Student: Which surface of the target does this nanobody cover?

Tutor: A mostly helical patch on a PilT domain protein from Candidatus Levybacteria, where aromatic and small nonpolar side chains lie among charged ones. The structures and the changes in binding are all predictions rather than measurements.

Student: Here is the target: MKKLFLDTNIFLRFFLRDNENQYRDVCRLFAKIEEGNFKPYTSSIVFLELNYVVRNIYKLPIEEVLDYIRAVKEIRGMTVIGKTNTDKAINLYKKYKIKLGDCFIASQLPDEAVLVSYDRDFKKIKEIKSQTPDEIFKELGLLG

And the starting nanobody: EVQLVESGGGLVQAGGSLRLSCVASGITSRLYHMAWYRQPPGNERDWVATISDDETYYADSVKGRFTVSRDNAKNTLYLQMNSLEPEDTATYYCWDFGRAIWGQGTLVTVSS

Predicted structure:
Amino acid sequence: MKKLFLDTNIFLRFFLRDNENQYRDVCRLFAKIEEGNFKPYTSSIVFLELNYVVRNIYKLPIEEVLDYIRAVKEIRGMTVIGKTNTDKAINLYKKYKIKLGDCFIASQLPDEAVLVSYDRDFKKIKEIKSQTPDEIFKELGLLG
Amino acid sequence: EVQLVESGGGLVQAGGSLRLSCVASGITSRLYHMAWYRQPPGNERDWVATISDDETYYADSVKGRFTVSRDNAKNTLYLQMNSLEPEDTATYYCWDFGRAIWGQGTLVTVSS
């Protein structure tokens, strides 16, 4: 079963629906996860980023953030990673100079997992594989 | 506040059909990603079907027998269940992913 680590912007597209095409792709990805095609992961760092964006950028109350986190935890087969690899994250920052938070997220990927994200900076990290939902569907021939 | 109310459950003979409804009260424009789950007696809650935008997805155990659909004008999610088997006996729940809301459930009993 293919492992997918879901980045913050995947959940933002779904909950806030601020990009219609990306919303549709994320909905399809979630449906494939429900079918059992993928093993989903995310992390507590992603939850903290959700809190920041939802409250500080979209000006929504904490109750929305708590509801979103609960919904993510209830995704079929979801594992939420709490441990970080601080040394790996620091080394990724020194090597690639992308946002430190993104380096921490990249450091948490389970072995052979694909980081699912719309952030192109993750594609700079040679140690990981990063794809958008659309790229995953094209690679697997799941376009219908 | 959005609430989900399932209905249409009941007792049916094997080979029969039922149509479940899930009516959402509240905001109507947010019923784009909805699912049906079921909990057989003494077992875990299992995924049954999802409707996401205009696409539908089904568990292997129900493909060809069950059809999920949505009427946005009525804020209602449907599950048409045909060729029912005793193994389909369960409490059926609807789920709204965007709001993290479950309905209260409707019991379906399929007798042999």
């Amino acid at each position: 079963m293919k492992k997918l680590f879901l980045d913050t912007n995947i959940f933002l597209r779904f909950f806030l629906r601020d990009n219609e095409n990306q919303y549709r792709d994320v909905c399809r990805l979630f449906a494939k996860i429900e079918e059992g095609n993928f093993k989903p992961y995310t992390s507590s760092i992603v939850f903290l980023e959700l809190n920041y964006v939802v409250r500080n950028i979209y000006k929504l109350p904490i109750e929305e953030v708590l509801d979103y986190i609960r919904a993510v935890k209830e995704i079929r087969g979801m594992t939420v990673i709490g441990k970080t690899n601080t040394d790996k994250a620091i080394n990724l920052y020194k090597k690639y100079k992308i946002k430190l938070g993104d380096c921490f997220i990249a450091s948490q990927l389970p072995d052979e997992a694909v980081l699912v994200s719309y952030d192109r900076d993750f594609k700079k990290i040679k140690e990981i594989k990063s794809q958008t939902p659309d790229e995953i569907f094209k690679e697997l021939g799941l376009l219908g | 506040e959005v609430q989900l109310v399932e209905s249409g459950g009941g007792l049916v003979q094997a080979g029969g059909s039922l149509r479940l409804s899930c009516v959402a009260s509240g905001i109507t424009s947010r019923l784009y990603h909805m699912a049906w789950y079921r909990q057989p007696p003494g077992n875990e809650r299992d995924w049954v079907a999802t409707i996401s935008d205009d696409e539908t997805y089904y568990a292997d155990s129900v493909k060809g027998r069950f059809t999920v659909s949505r009427d946005n004008a009525k804020n209602t999610l449907y599950l048409q269940m045909n060729s029912l088997e005793p193994e389909d006996t369960a409490t059926y729940y609807c789920w709204d992913f965007g709001r993290a809301i479950w309905g209260q459930g409707t019991l379906v009993t399929v007798s042999s």

Numbering runs sequentially along each chain, without an antibody scheme. What does the binder mutation D53G do?

Tutor: Asp53, in the CDR2 loop, forms a salt bridge with the target's Arg24. Replacing it is predicted to strengthen binding, so this variant becomes the baseline. Gly53 makes no lasting contact, so the interface doesn't explain the gain, though glycine may let the loop bend more comfortably.

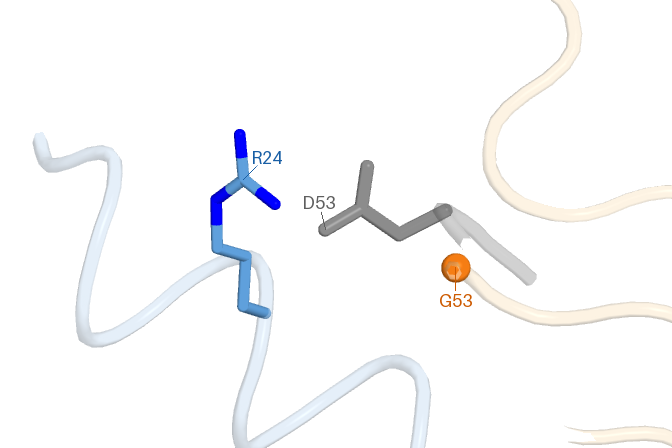
D53G beside target Arg24, with the old side chain in gray, the new residue in orange and the target in blue. Only one of the repeated predictions is pictured each time, with dashes for its possible hydrogen bonds; the description keeps to bonds found in a majority of the models.

Student: What about S52T, E55D and Y57Q together?

Tutor: In CDR2, Ser52 grazes the target's Cys27 and Arg28, Glu55 pairs with that arginine, and Tyr57 rests on target Ala31 and Glu35. The variant ranks far worse and is dropped. No reliable binding geometry emerges. Shortening the acid or losing the ring could matter, but the effects can't be separated.

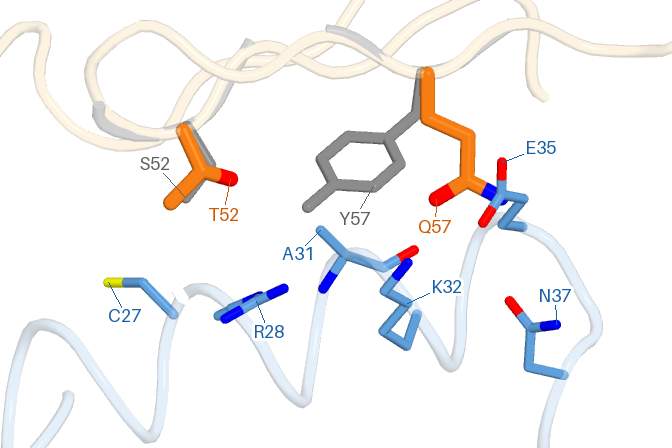
Y57Q and S52T near target Cys27, Arg28, Ala31 and Glu35.

Student: And S52A alone?

Tutor: This removes the hydroxyl from the serine skimming target Cys27 and Arg28. It is predicted to destabilize the complex greatly, so the baseline stands. The binder can't be placed with confidence. Such light contacts don't explain that, although the hydroxyl may support the loop in this particular baseline.

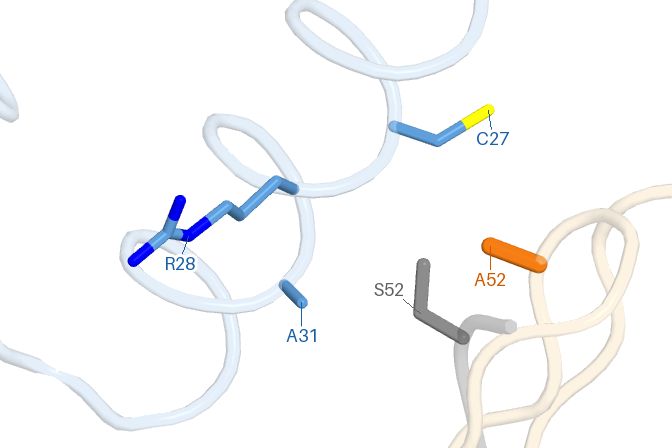
S52A with target Cys27, Arg28 and Ala31.

Student: What happens with G98Y?

Tutor: Gly98, in CDR3, only brushes the target's Phe14 and Phe15. Tyrosine ranks far worse and isn't kept. The binding arrangement becomes uncertain, perhaps because the ring lacks room or the loop needs glycine's flexibility.

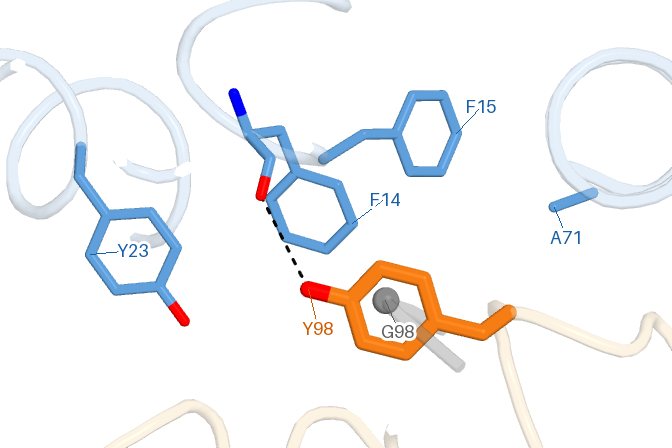
G98Y near target Phe14, Phe15, Tyr23 and Ala71.

Student: How do R30T, Y57G and F97K fare?

Tutor: Arg30 in CDR1 sits near a like charge, target Arg17, while Tyr57 covers target Ala31 and Glu35. Phe97 in CDR3 nestles among the target's Phe14, Phe15, Phe30, Ala71 and Ile75. The combination is predicted to weaken binding sharply and is discarded. There is no dependable structure to inspect. Putting lysine among nonpolar groups is plausibly costly, but the other mutations may contribute.

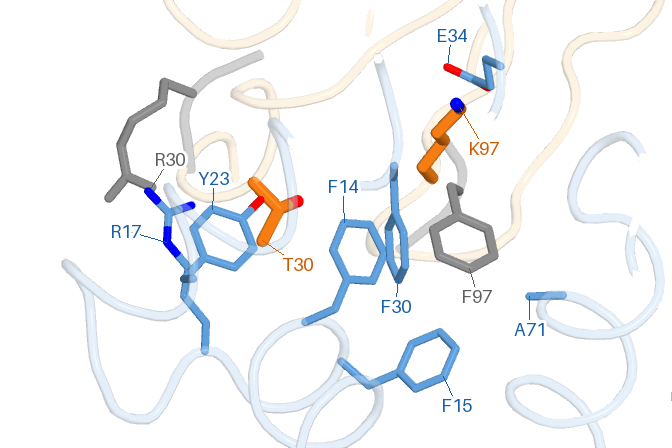
F97K and R30T with target Phe14, Phe15, Arg17 and Phe30.

Student: What of Y32G, H33F and Y57F?

Tutor: In CDR1, Tyr32 lies against target Tyr23, Arg24 and Cys27, and His33 against target Phe14, Cys27 and Ala31. Tyr57 still covers target Ala31 and Glu35. This set ranks far worse, leaving the baseline unchanged. The binder finds no convincing position, possibly from losing a ring and polar groups at once.

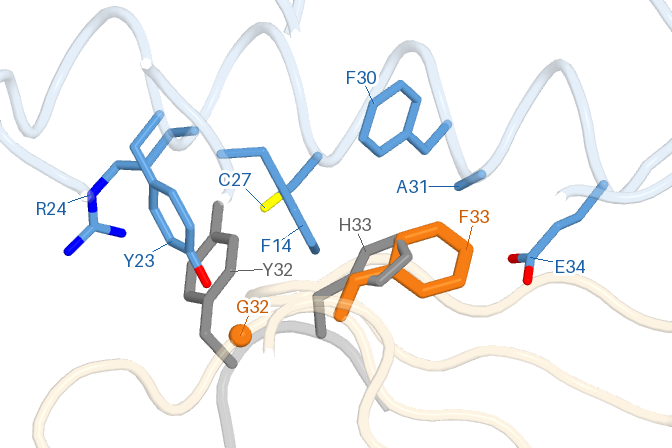
H33F and Y32G beside target Phe14, Tyr23, Arg24 and Cys27.

Student: Suppose the only mutation is Y32H?

Tutor: That exchanges the ring lying on target Tyr23, Arg24 and Cys27 for a smaller one. It is predicted to weaken binding greatly and is set aside. His32 just grazes Tyr23. The binder's His33 gains a hydrogen bond to target Glu34 but leaves Cys27 and Ala31; its Ala100 reaches target Arg70, and its Trp47 leaves target Arg76. Tyrosine seems to brace this particular binding arrangement.

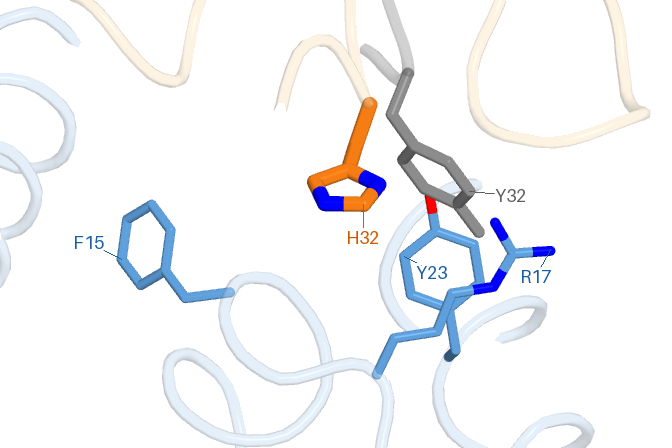
Y32H near target Phe15, Arg17 and Tyr23.

Student: And its neighbor, H33N?

Tutor: His33 touches the target's Phe14, Cys27 and Ala31. Asparagine is predicted to stabilize the complex greatly and joins D53G in the baseline. Asn33 sits against target Phe14 and Tyr23, hydrogen bonding to the backbone of Phe14 and to Tyr23. The whole binder shifts: its Tyr37, Trp47 and Ser52 settle onto target Glu34, Ala31 and Cys27, respectively, while its Tyr32 gives up its packing. The compact amide probably satisfies polar partners while letting the surfaces fit better.

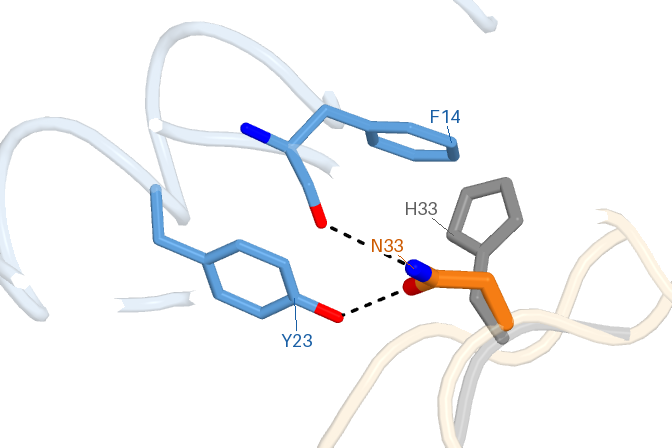
H33N with target Phe14 and Tyr23.

Student: From there, what do E55D, Y57R and A100W do?

Tutor: Glu55 now leans on target Arg24 and forms a salt bridge with it. Tyr57 covers target Cys27, Arg28 and Ala31, and Ala100 in CDR3 meets target Asp67, Arg70 and Ala71. The variant ranks far worse and goes no further. Its placement is unresolved. Arginine might repel target Arg28, or tryptophan might crowd the helix.

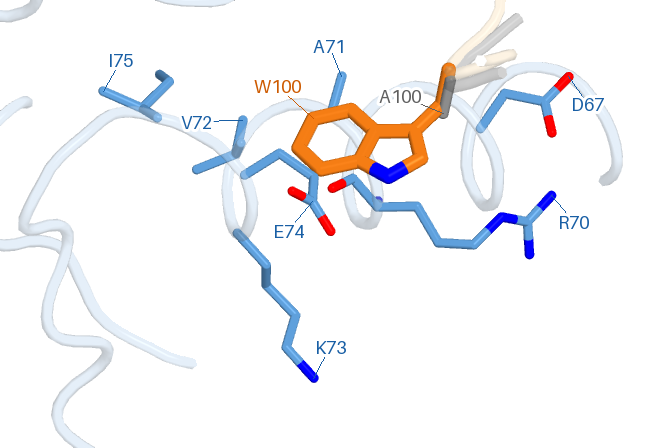
A100W near target Asp67, Arg70, Ala71 and Glu74.

Student: How about F97L?

Tutor: In this baseline, Phe97 rests against the target's Phe14. Leucine is predicted to weaken binding substantially, so phenylalanine stays. Without a trustworthy structure the reason is tentative, but contact between aromatic rings may offer something that hydrophobicity alone doesn't.

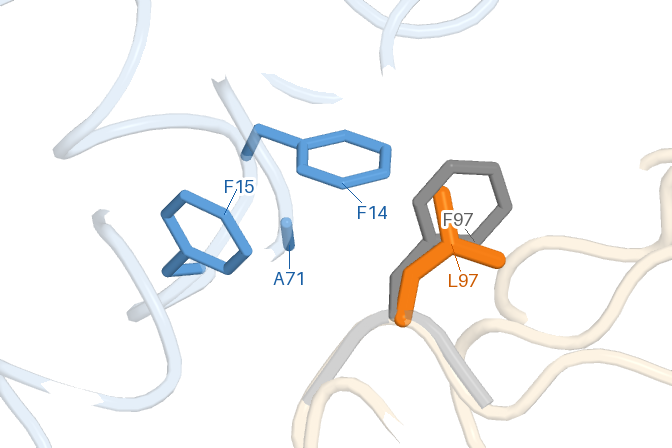
F97L beside target Phe14, Phe15 and Ala71.

Student: And A100L?

Tutor: The methyl of Ala100 fits against target Asp67, Arg70 and Ala71. The mutation is predicted to destabilize the complex severely and isn't adopted. No clear binding mode remains, which suggests there is little space against that helix.

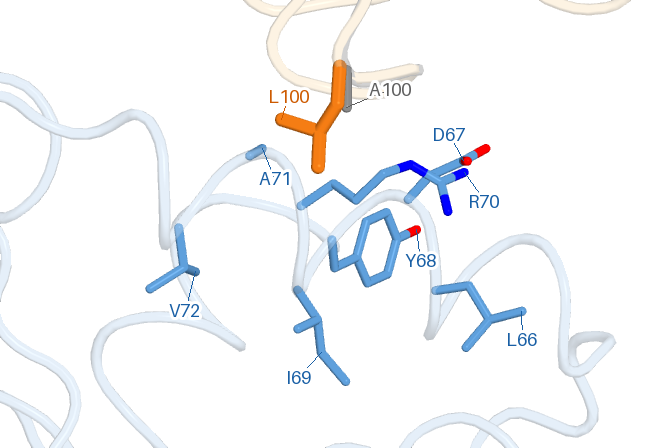
A100L with target Asp67, Arg70 and Ala71.

Student: What about combining Y32I, S52A and E55D?

Tutor: Tyr32 now only skims target Arg17 and Tyr23, Ser52 touches target Cys27, and Glu55 lies along its salt-bridge partner, target Arg24. This variant ranks better, and all three mutations enter the baseline. Ile32 remains peripheral, Ala52 still meets Cys27, and Asp55 keeps the bridge without the packing. The binder's Asp54 gains a salt bridge to target Arg17, which may help, though no single mutation can take credit. S52A alone ranks far worse before the binder shifts, so its effect apparently depends on its surroundings.

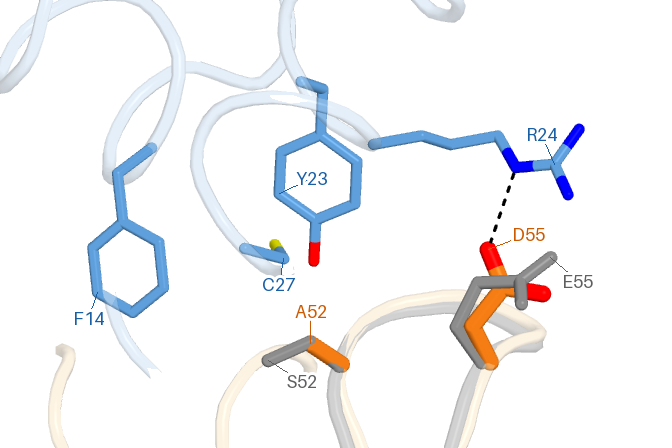
S52A and E55D near target Phe14, Tyr23, Arg24 and Cys27.

Student: What does Y58F do?

Tutor: Tyr58, in CDR2, has only glancing contact with target Glu35. The variant ranks about the same, and the baseline keeps tyrosine. Phe58 is equally marginal, so the hydroxyl seems unimportant. The bridge from Asp54 to target Arg17 disappears, suggesting that it isn't essential either.

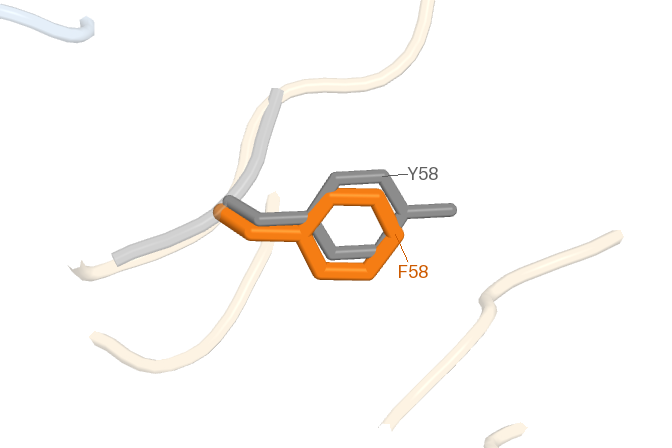
Y58F, with no target residue near enough to draw.

Student: How does A100V compare?

Tutor: Ala100 still sits against target Asp67, Arg70 and Ala71. Valine is predicted to weaken binding greatly, so alanine remains. Val100 touches the same residues, and the binder's Arg99 gains salt bridges to target Glu64 and Asp67. However, framework Asp60 loses its packing and backbone hydrogen bond with target Glu35. Extra bulk may tilt the binder, consistent with the leucine and tryptophan variants.

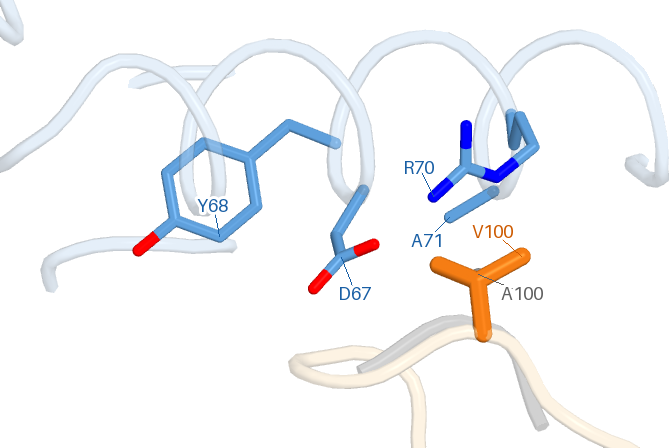
A100V beside target Asp67, Tyr68, Arg70 and Ala71.

Student: And W95V?

Tutor: Trp95, in CDR3, spans the target's Ala71 and Glu74. With valine the design ranks far worse, so tryptophan is retained. Val95 has no persistent contact and is probably too short to reach. Binder Ala52 picks up target Tyr23 and binder Arg99 pairs with target Glu64, while Asp54 loses its bridge to target Arg17.

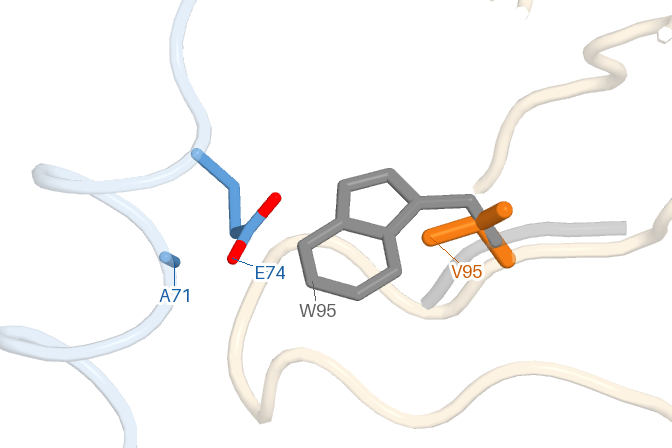
W95V with target Ala71 and Glu74.

Student: What happens with Y57L?

Tutor: Tyr57 lies across target Cys27, Arg28 and Ala31. Leucine is predicted to destabilize the complex greatly and is left out. It meets the same residues, Ala52 gains target Tyr23, Arg99 bridges to target Glu64, and Asp60 loses its packing against target Glu35. These changes hardly explain so large a drop; a flat ring may simply cover the helix better.

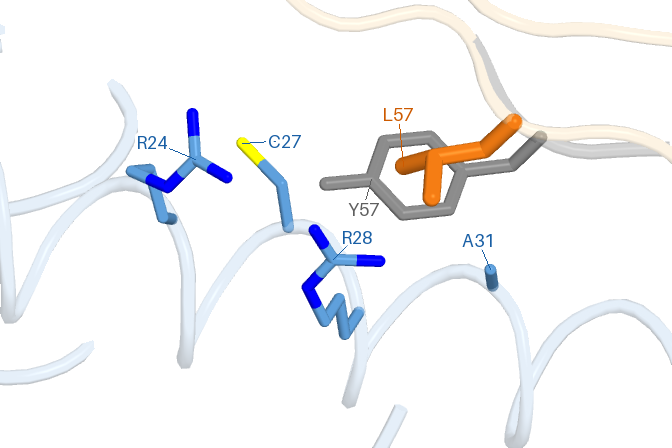
Y57L near target Arg24, Cys27, Arg28 and Ala31.

Student: What about A52L?

Tutor: Ala52 is tucked against target Cys27. The variant ranks far worse, and the baseline holds. Leu52 reaches target Phe14 as well, but framework Tyr37 and Trp47 lose their packing on target Glu34 and Ala31, and Asp54 parts from target Arg17. The longer side chain probably props the surfaces apart.

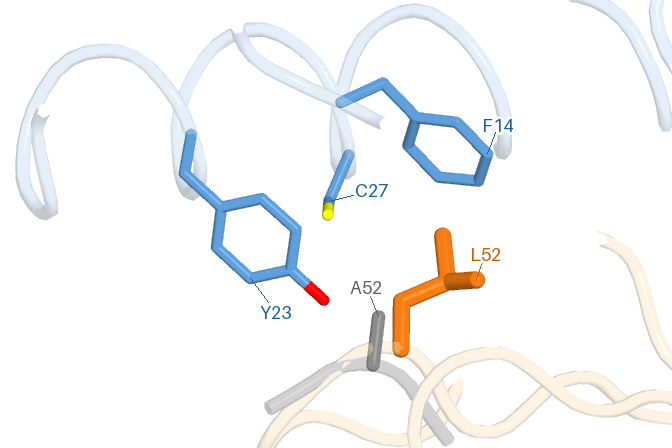
A52L beside target Phe14, Tyr23 and Cys27.

Student: And N33W, A52F and D55Y together?

Tutor: Asn33 hydrogen bonds to target Tyr23 and the Phe14 backbone, Ala52 meets target Cys27, and Asp55 pairs with target Arg24. The set is predicted to weaken binding sharply and isn't carried forward.

Trp33 lies among target Phe14, Phe15, Phe30, Ala71 and Ile75. Phe52 touches target Phe14, Cys27 and Phe30, with a backbone hydrogen bond to Tyr23. Tyr55 covers target Tyr23 and Arg24 and hydrogen bonds to Glu20. The binder shifts, gaining contacts through its Arg30, Leu31 and Arg99 but losing framework contacts with target Ala31, Glu34 and Glu35. The added packing apparently can't repay the lost polar contacts and framework fit.

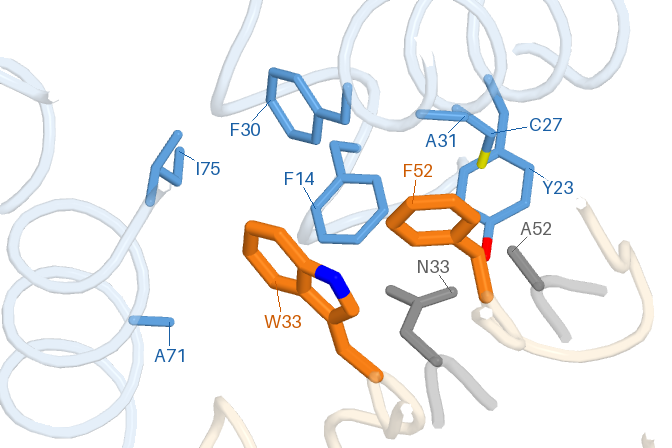
N33W and A52F among target Phe14, Tyr23, Cys27, Phe30, Ala71 and Ile75.

Student: Which design ranks best overall?

Tutor: The one carrying Y32I, H33N, S52A, D53G and E55D. It ranks far better than the start, and its interface is predicted with confidence.

Its sequence is: EVQLVESGGGLVQAGGSLRLSCVASGITSRLINMAWYRQPPGNERDWVATIAGDDTYYADSVKGRFTVSRDNAKNTLYLQMNSLEPEDTATYYCWDFGRAIWGQGTLVTVSS

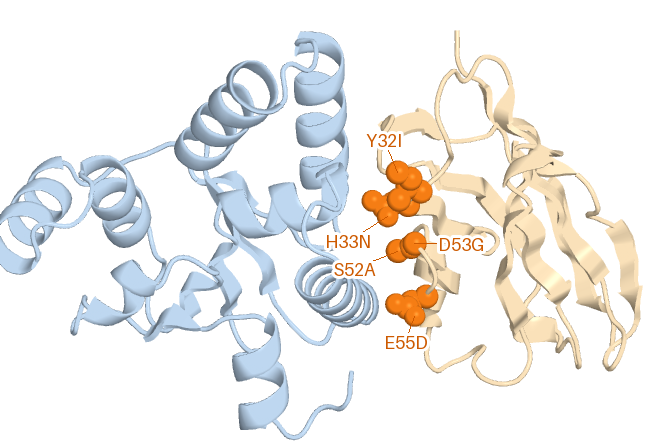
The final complex, with the target pale blue, the binder pale orange and side chains that differ from the start as orange spheres.

Student: So what does this target want from a binder?

Tutor: The predictions favor a compact polar residue at binder position 33, where asparagine hydrogen bonds to target Tyr23 and the Phe14 backbone. Around it they favor aromatics: Phe97 on target Phe14, Trp95 on target Ala71 and Glu74, and Tyr57 across target Cys27, Arg28 and Ala31. Small side chains suit position 52, against target Cys27, and position 100, against target Asp67, Arg70 and Ala71. Glycine is preferred to aspartate at 53, and an acid at 55 complements target Arg24. Framework Tyr37, Trp47 and Asp60 complete the interface around target Ala31, Glu34 and Glu35.

The predictions disfavor swapping the rings at 57, 95 or 97 for aliphatic side chains, adding bulk at 52 or 100, and gaining local contacts at the expense of the framework's fit.